# Fitting an antibody to DnaJ homolog subfamily B member 9

How does an antibody grip a surface where greasy side chains lie between charges of both signs? It has to cover the nonpolar patches without stranding a charge away from water. That is our problem at this mostly helical site on DnaJ homolog subfamily B member 9, from Euteleosteomorpha. Every structure and every change in binding here comes from computation, not experiment.

The target: MGKDYYNVLGIQKGATEDEIKKAYRKQALRYHPDKNKSPKAEDKFKEIAEAYDVLSDPKKKDVYDRFGEEGTCSVDQTQHVVIKSDE

The starting Fv: VH: QVQLQQSGPGLVKPSQTLSLTCGISGDSVSADDSAWNWLRQSPSRGLEWLGRTYYEDEWHNDYAVSMKSRITINPDTSRNQFSLQLNSVTPEDTAVYYCARAKYYWGSIIGLGFDVWGRGTLVTVSS VL: QSVLTQPPSASGTPGQRVTISCSGSSSNVGSSFVNWYQQVPGKPPKLLIYYDRRRPSGVSDRFSGSKSGTSASLAISGLQSEDEADYYCEAYDYSTRELVFGGGTKLTVL

Backbone model:
Amino acid sequence: MGKDYYNVLGIQKGATEDEIKKAYRKQALRYHPDKNKSPKAEDKFKEIAEAYDVLSDPKKKDVYDRFGEEGTCSVDQTQHVVIKSDE
Amino acid sequence: QVQLQQSGPGLVKPSQTLSLTCGISGDSVSADDSAWNWLRQSPSRGLEWLGRTYYEDEWHNDYAVSMKSRITINPDTSRNQFSLQLNSVTPEDTAVYYCARAKYYWGSIIGLGFDVWGRGTLVTVSS
Amino acid sequence: QSVLTQPPSASGTPGQRVTISCSGSSSNVGSSFVNWYQQVPGKPPKLLIYYDRRRPSGVSDRFSGSKSGTSASLAISGLQSEDEADYYCEAYDYSTRELVFGGGTKLTVL
């Protein structure tokens, strides 16, 4: 099962580019390694960065919205789905 | 397509200031999704990140701990470039110096990768 | 001495699969993303892999990245003569607050 990047950022599918950027900044500030020293913050920051890498790029976002991170396509041998950056 | 053009002298005497410039085409030095980095490479120390400059509401700089006392990286929006000044150089500063762009996400201290590089400038520090 | 440890060399024959390791610590490889670069002699490094396993546009799917604990790996499948180059790993280190590199691996295609 792939991650729900919109859920990771705390927003809904259909969010505008500006809403995605603002959501990212809010989450990044909350879990910034300099301000939040817990081990969970590091893992959260990585999740947030991974989500934003996809949702902030129009081409990557379009592929994700159509096909998911393969996790929205289901699949068990595929619980570790990779999105190519040029798709 | 983003391209980086490096300029600056290849020979610097010990104790002087190393000064390099990196011109940007295809992007703006003030773009809110890019950070502008200096790196260097030598046989003895390999690849090293020196620091970066980027714009987000205001200008920010991050420098490697070992360099903080000697390094300055400045943007120049009117010329669309950014510079490196490294003070008090020694022969151990001899290296190929690179400027590089990384995609920048707000608060991004995690390495996003340097996806555009200048061609490199060999700087020799010798008396 | 580089912060991240890579073997100084690796080799393979055309068509084979080669892996290059990158060993770090809990403060770098274990807690942040690993990026990989290819450097052909006389040229600047080229980004191959970022965020542990993502490929930038234009990078062949013969290159793949993976990570387990404090160790990362770059795999090159279908080895070709043009893959002969130096390969570097890179990560952010939370303890020093710097981007750190491996010492590089020279890959020879036999």

Numbering runs sequentially along each chain. Binder residues carry VH or VL; the others belong to the target.

At the outset, CDR-H3 reaches Tyr24, Leu29 and Pro33, while VL lies across Lys46, Ala49 and Glu50. Both chains meet Asp53. We compare each variant with the working design, the best so far, and keep swaps only where stated.

## VH I109P

With I109P in CDR-H3, predicted affinity rises sharply. VH Ile109 lies against Pro33, whereas the proline rests on Phe45. Its compact ring may suit that aromatic surface while stiffening the loop. This becomes the working design.

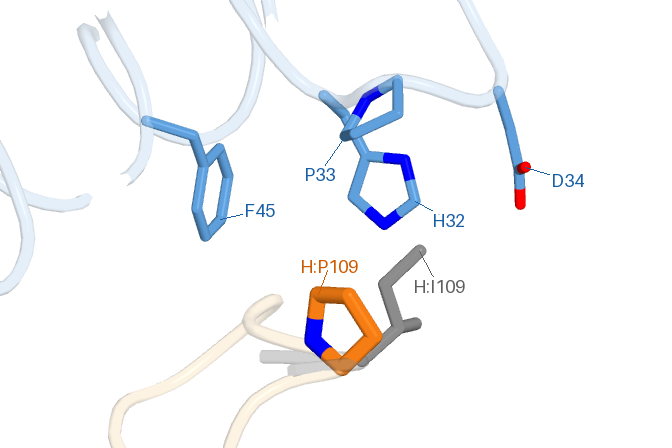
VH I109P near Pro33 and Phe45, with the old side chain gray, the new one orange and target residues blue. In every panel, a dashed line is a polar contact in that particular model; a bond that most other predictions lack is treated as absent in the text.

## VH S108F and VL R97K

S108F and R97K together send predicted affinity far down. The new phenylalanine adds Ala49 to the serine's Phe45 contact, but the shorter lysine gives up the arginine's salt bridge to Asp34. VL Arg54 also stops packing against Glu50. Either crowding or the lost charge pair could be responsible.

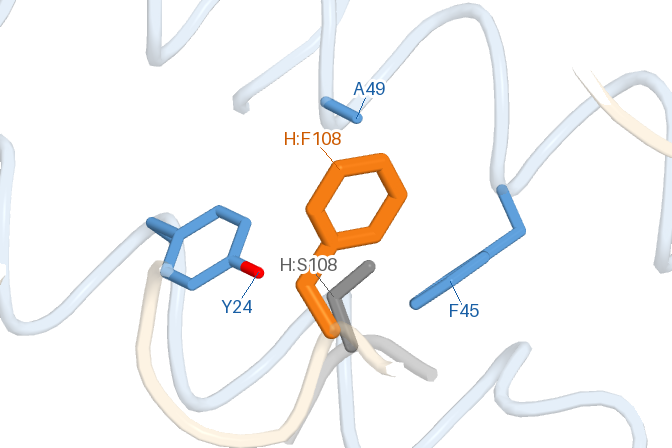
VH S108F beside Tyr24, Phe45 and Ala49.

## VH Y105F and VL F33I

Next come Y105F and F33I, and predicted affinity falls steeply. VH Tyr105, in CDR-H3, packs against Tyr24, Tyr52 and Asp53 and hydrogen-bonds to that aspartate; phenylalanine lacks its hydroxyl. VL Phe33, in CDR-L1, covers Lys46 and Glu50. The variant has no reliable pose, so its contacts are unknown.

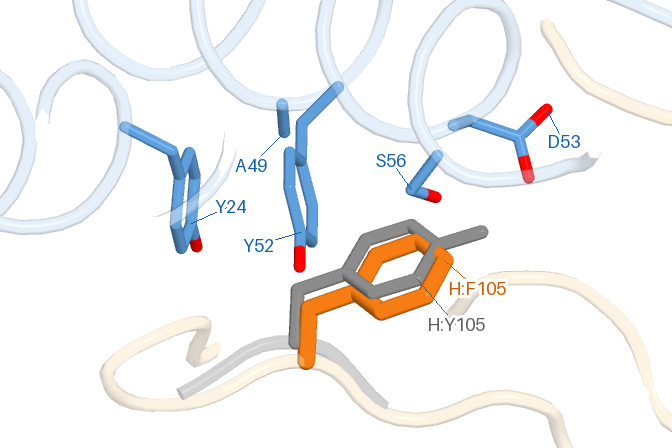
VH Y105F with Tyr24, Tyr52 and Asp53.

## VH Y105K and VL S32Q

Pairing Y105K with S32Q brings a large fall in predicted affinity. Lysine could in principle pair with Asp53, but it offers no ring to the target's tyrosines. VL Ser32 only grazes Lys46 beforehand. Again, the modelled placement is uncertain.

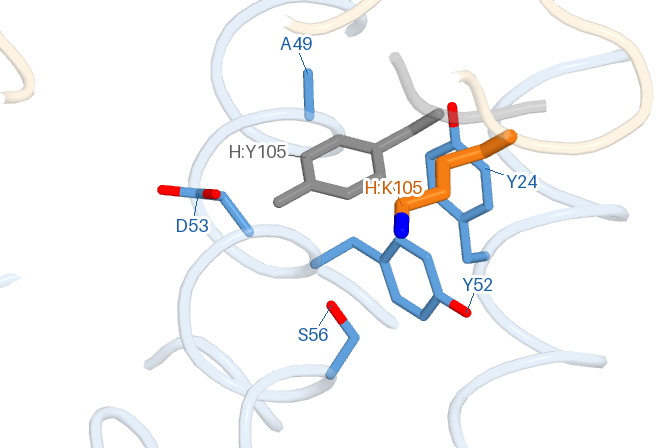
VH Y105K near Tyr24, Tyr52 and Asp53.

## VH Y105H and VL R53N

For Y105H with R53N, predicted affinity drops heavily. Histidine keeps a ring but has less reach than tyrosine, and asparagine cannot reproduce the salt bridge from VL Arg53 to Glu69. With no trustworthy pose, both remain suspects.

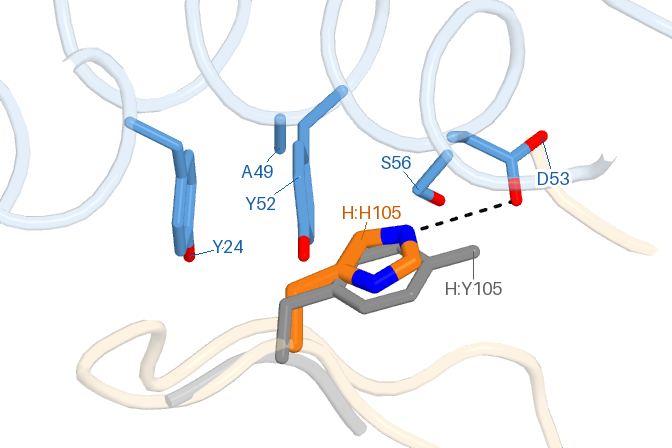
VH Y105H among Tyr24, Tyr52 and Asp53.

## VH Y105M and VL Y94K

Y105M plus Y94K lowers predicted affinity. The methionine makes no lasting target contact. In CDR-L3, the lysine trades the tyrosine's packing on Pro33 for a salt bridge to Glu42. These variants suggest that VH Tyr105 needs both ring and hydroxyl, though none changes it alone.

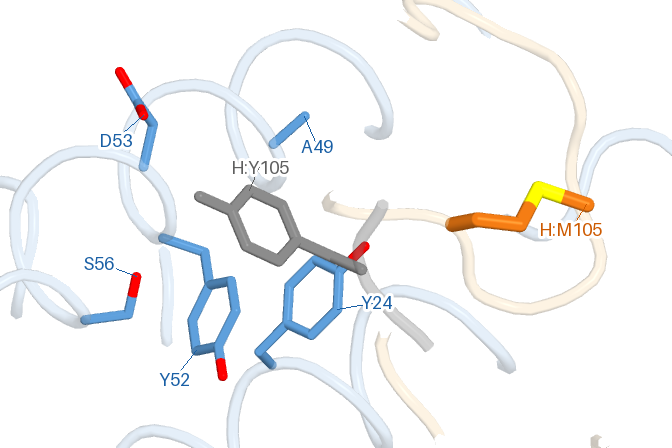
VH Y105M alongside Tyr24, Tyr52 and Asp53.

## VH S108A and VH P109F

Predicted affinity falls when S108A joins P109F. Both positions still touch Phe45, and the phenylalanine adds Pro33, so the contacts do not explain the loss. Perhaps the loop misses the proline's rigidity or the serine's hydroxyl.

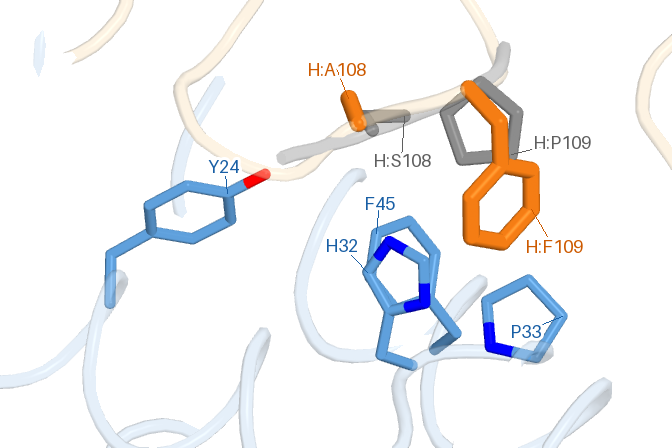
VH S108A and P109F with Pro33 and Phe45.

## VH W106F

W106F leaves predicted affinity about level. Like the tryptophan, phenylalanine packs against Arg25 and Leu29 and keeps the backbone hydrogen bond to Tyr24. A smaller aromatic seems sufficient in this part of CDR-H3, but the working design retains tryptophan.

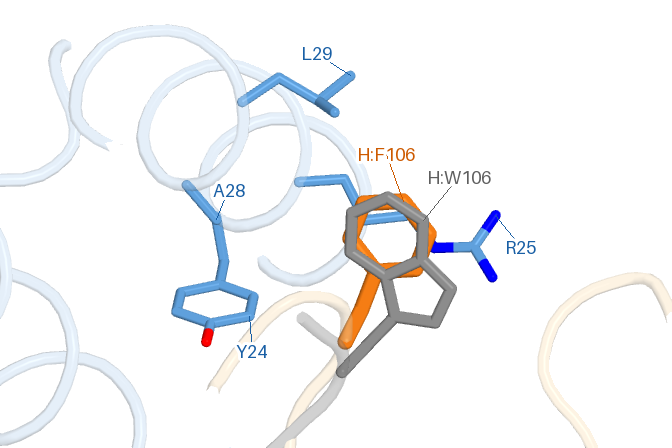
VH W106F beside Tyr24, Arg25 and Leu29.

## VL F33Y

F33Y alone makes predicted affinity plunge. We have added only a hydroxyl to the ring lying on Lys46 and Glu50, yet no dependable pose emerges. The spot may have little room for extra length or a buried polar group.

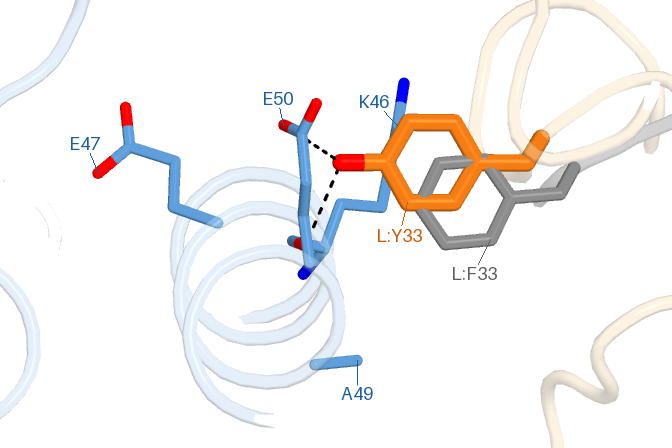
VL F33Y near Lys46 and Glu50.

## VH G107R and VL F33L

Combine G107R with F33L, and predicted affinity rises. The arginine keeps the glycine's backbone hydrogen bond to His32, while the leucine holds Lys46 and releases Glu50. Elsewhere, VH Ile110 settles against Phe45 and Lys46, and VL Gly30 gains a backbone hydrogen bond to Lys46, although VH Asp32 loses a salt bridge to Arg25.

A smaller side chain at VL 33 may allow closer seating, but we cannot divide the credit. Both swaps enter the working design.

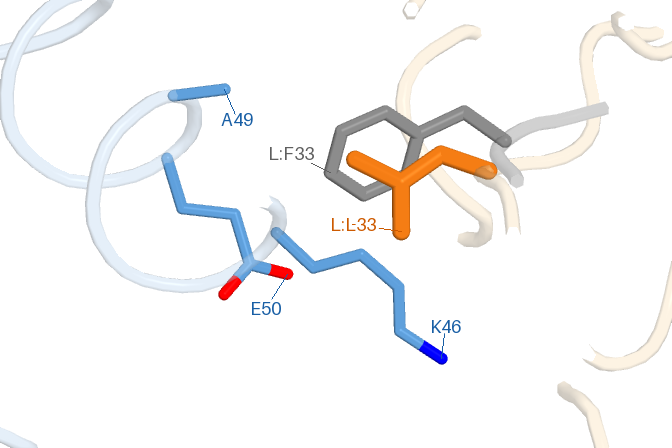
VL F33L with Lys46, Ala49 and Glu50.

## VH S108A and VL S32D

S108A with S32D cuts predicted affinity severely. The original serines rest on Phe45 and brush Lys46, respectively. An aspartate might seem to suit that lysine, but the target has acids nearby too. The pose is too uncertain to settle the cause.

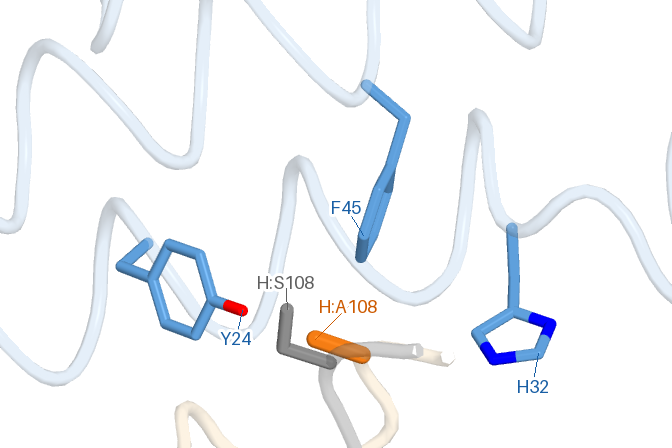
VH S108A near Tyr24, His32 and Phe45.

## VH W106I and VL Y51I

With W106I and Y51I, predicted affinity falls a long way. The VH isoleucine touches Tyr24 and Arg25 but loses Ala28, Leu29 and the backbone hydrogen bond. The VL isoleucine, in CDR-L2, keeps the tyrosine's contacts with Ala49, Glu50 and Asp53. The pose shifts, and VH Tyr105 leaves Tyr52 and Asp53. Flat rings may seat this interface better than branched chains.

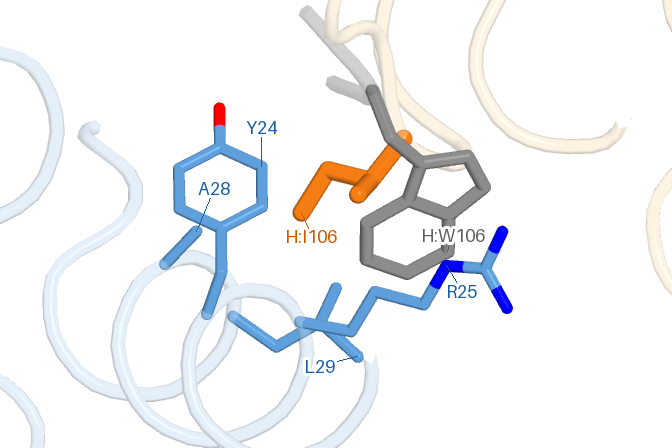
VH W106I with Tyr24, Arg25, Ala28 and Leu29.

## VL Y94V

The single swap Y94V produces a large drop in predicted affinity. VL Tyr94 packs on Pro33, while valine finds no stable contact. It is probably too short to span the gap.

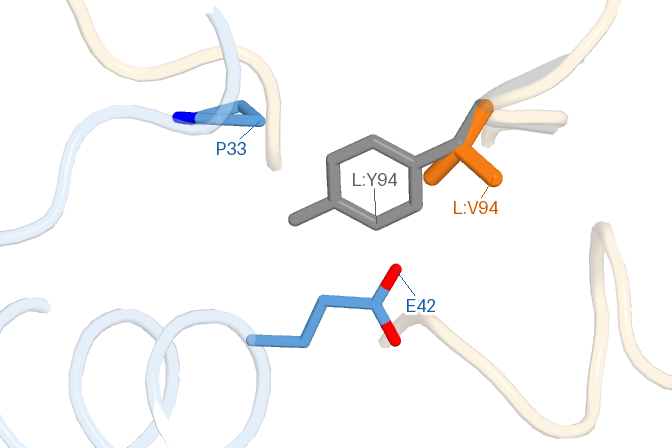
VL Y94V near Pro33 and Glu42.

## VH R107L and VH I110P

Under R107L and I110P, predicted affinity falls sharply. Leucine could still make the arginine's backbone bond to His32, but proline replaces the isoleucine covering Phe45 and Lys46 and may distort CDR-H3. No credible pose is available to confirm this.

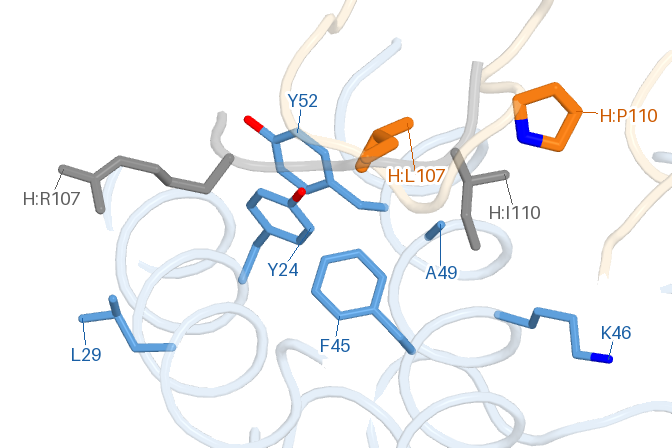
VH R107L and I110P, laid onto the earlier design's pose, with Leu29, Phe45 and Lys46.

## VL Y51R and VL R53F

Y51R and R53F bring predicted affinity far down. Arginine replaces the ring over Ala49, Glu50 and Asp53, and phenylalanine removes the charge paired with Glu69. The pose is doubtful, but an acidic neighborhood apparently does not welcome just any arrangement of positive charge.

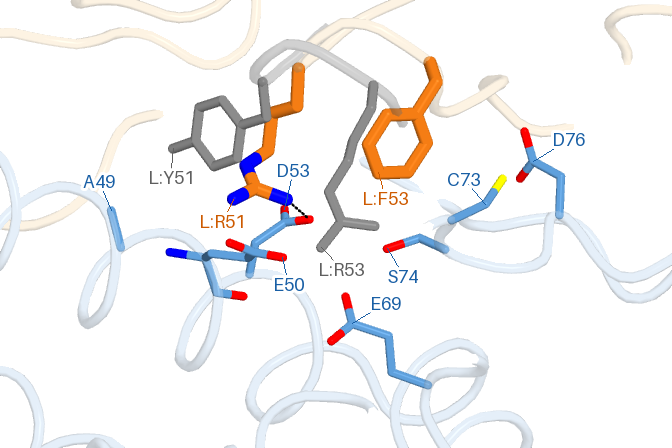
VL Y51R and R53F near Glu50, Asp53 and Glu69.

## VL Y50F and VL Y51G

After Y50F and Y51G, predicted affinity is much lower. The framework residue VL Tyr50 hydrogen-bonds to Asp53 and Lys60, and phenylalanine removes its hydroxyl. Glycine strips away the neighboring ring. Either loss could matter, and the variant cannot be placed with confidence.

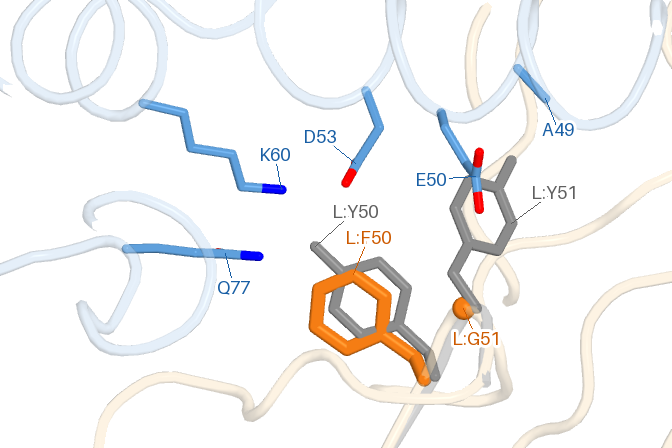
VL Y50F and Y51G, laid onto the earlier design's pose, with Ala49, Asp53 and Lys60.

## VH S108T and VL Y94F

S108T together with Y94F reduces predicted affinity. Threonine keeps Phe45 and adds a hydrogen bond to Tyr24; phenylalanine keeps Pro33 and adds Glu42 and Phe45. But VH Ile110 loses Phe45, and VH Asp32 its salt bridge to Lys21. Those losses may outweigh the local gains.

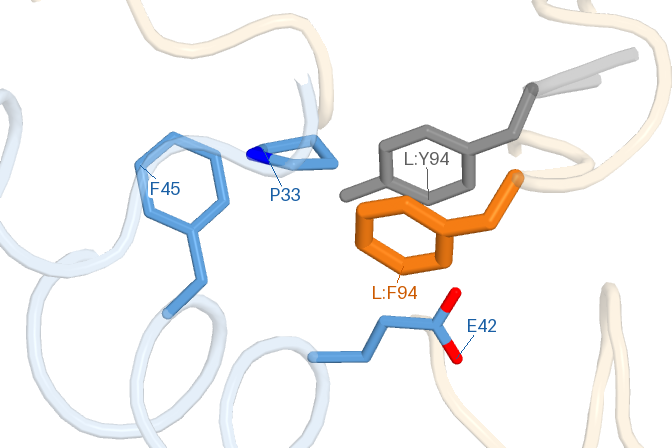
VL Y94F with Pro33, Glu42 and Phe45.

## VL G30E and VL Y51F

With G30E and Y51F, predicted affinity rises. Glutamate preserves the glycine's backbone hydrogen bond to Lys46, and phenylalanine covers Ala49, Glu50 and Asp53 just as tyrosine does. These unchanged contacts leave the gain unexplained, although an acid near Lys46 could help electrostatically. We keep both swaps.

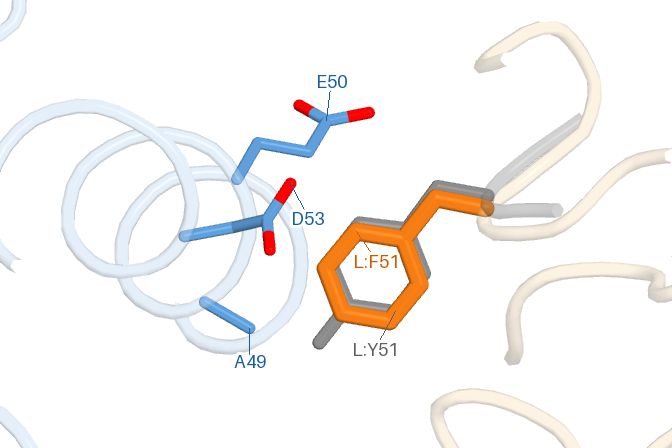
VL Y51F beside Ala49, Glu50 and Asp53.

## What this target wants

The best design carries VH G107R and I109P with VL G30E, F33L and Y51F. Its predicted affinity is far above the starting level, and its modelled interface is confident.

Its sequence: VH: QVQLQQSGPGLVKPSQTLSLTCGISGDSVSADDSAWNWLRQSPSRGLEWLGRTYYEDEWHNDYAVSMKSRITINPDTSRNQFSLQLNSVTPEDTAVYYCARAKYYWRSPIGLGFDVWGRGTLVTVSS VL: QSVLTQPPSASGTPGQRVTISCSGSSSNVESSLVNWYQQVPGKPPKLLIYFDRRRPSGVSDRFSGSKSGTSASLAISGLQSEDEADYYCEAYDYSTRELVFGGGTKLTVL

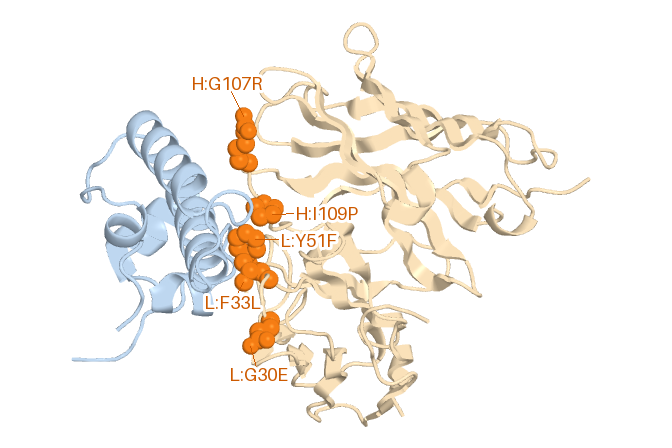
The final complex, target pale blue and binder pale orange, with side chains that differ from the start as orange spheres.

The predictions favor a CDR-H3 with tyrosine at VH 105 for Asp53, an aromatic at VH 106 for Arg25 and Leu29, and serine, proline and isoleucine at VH 108 to 110 around Phe45. They favor leucine at VL 33 against Lys46, an aromatic at VL 51 over Ala49, and the reach of VL Tyr94 to Pro33.

Around that packing, the best model retains polar partners: VL Tyr50 and VL Arg54 for Asp53, VL Arg53 for Glu69, VL Arg97 for Asp34, and VH Asp32 for Lys21.

The clearest things to avoid are tyrosine at VL 33 and valine at VL 94, each tested alone. Replacing VH Tyr105 or VH Ser108 also looks unfavorable, though that evidence comes from paired swaps. Finally, avoid judging a side chain only by the contacts it adds, since here those often accompany a fall in predicted affinity.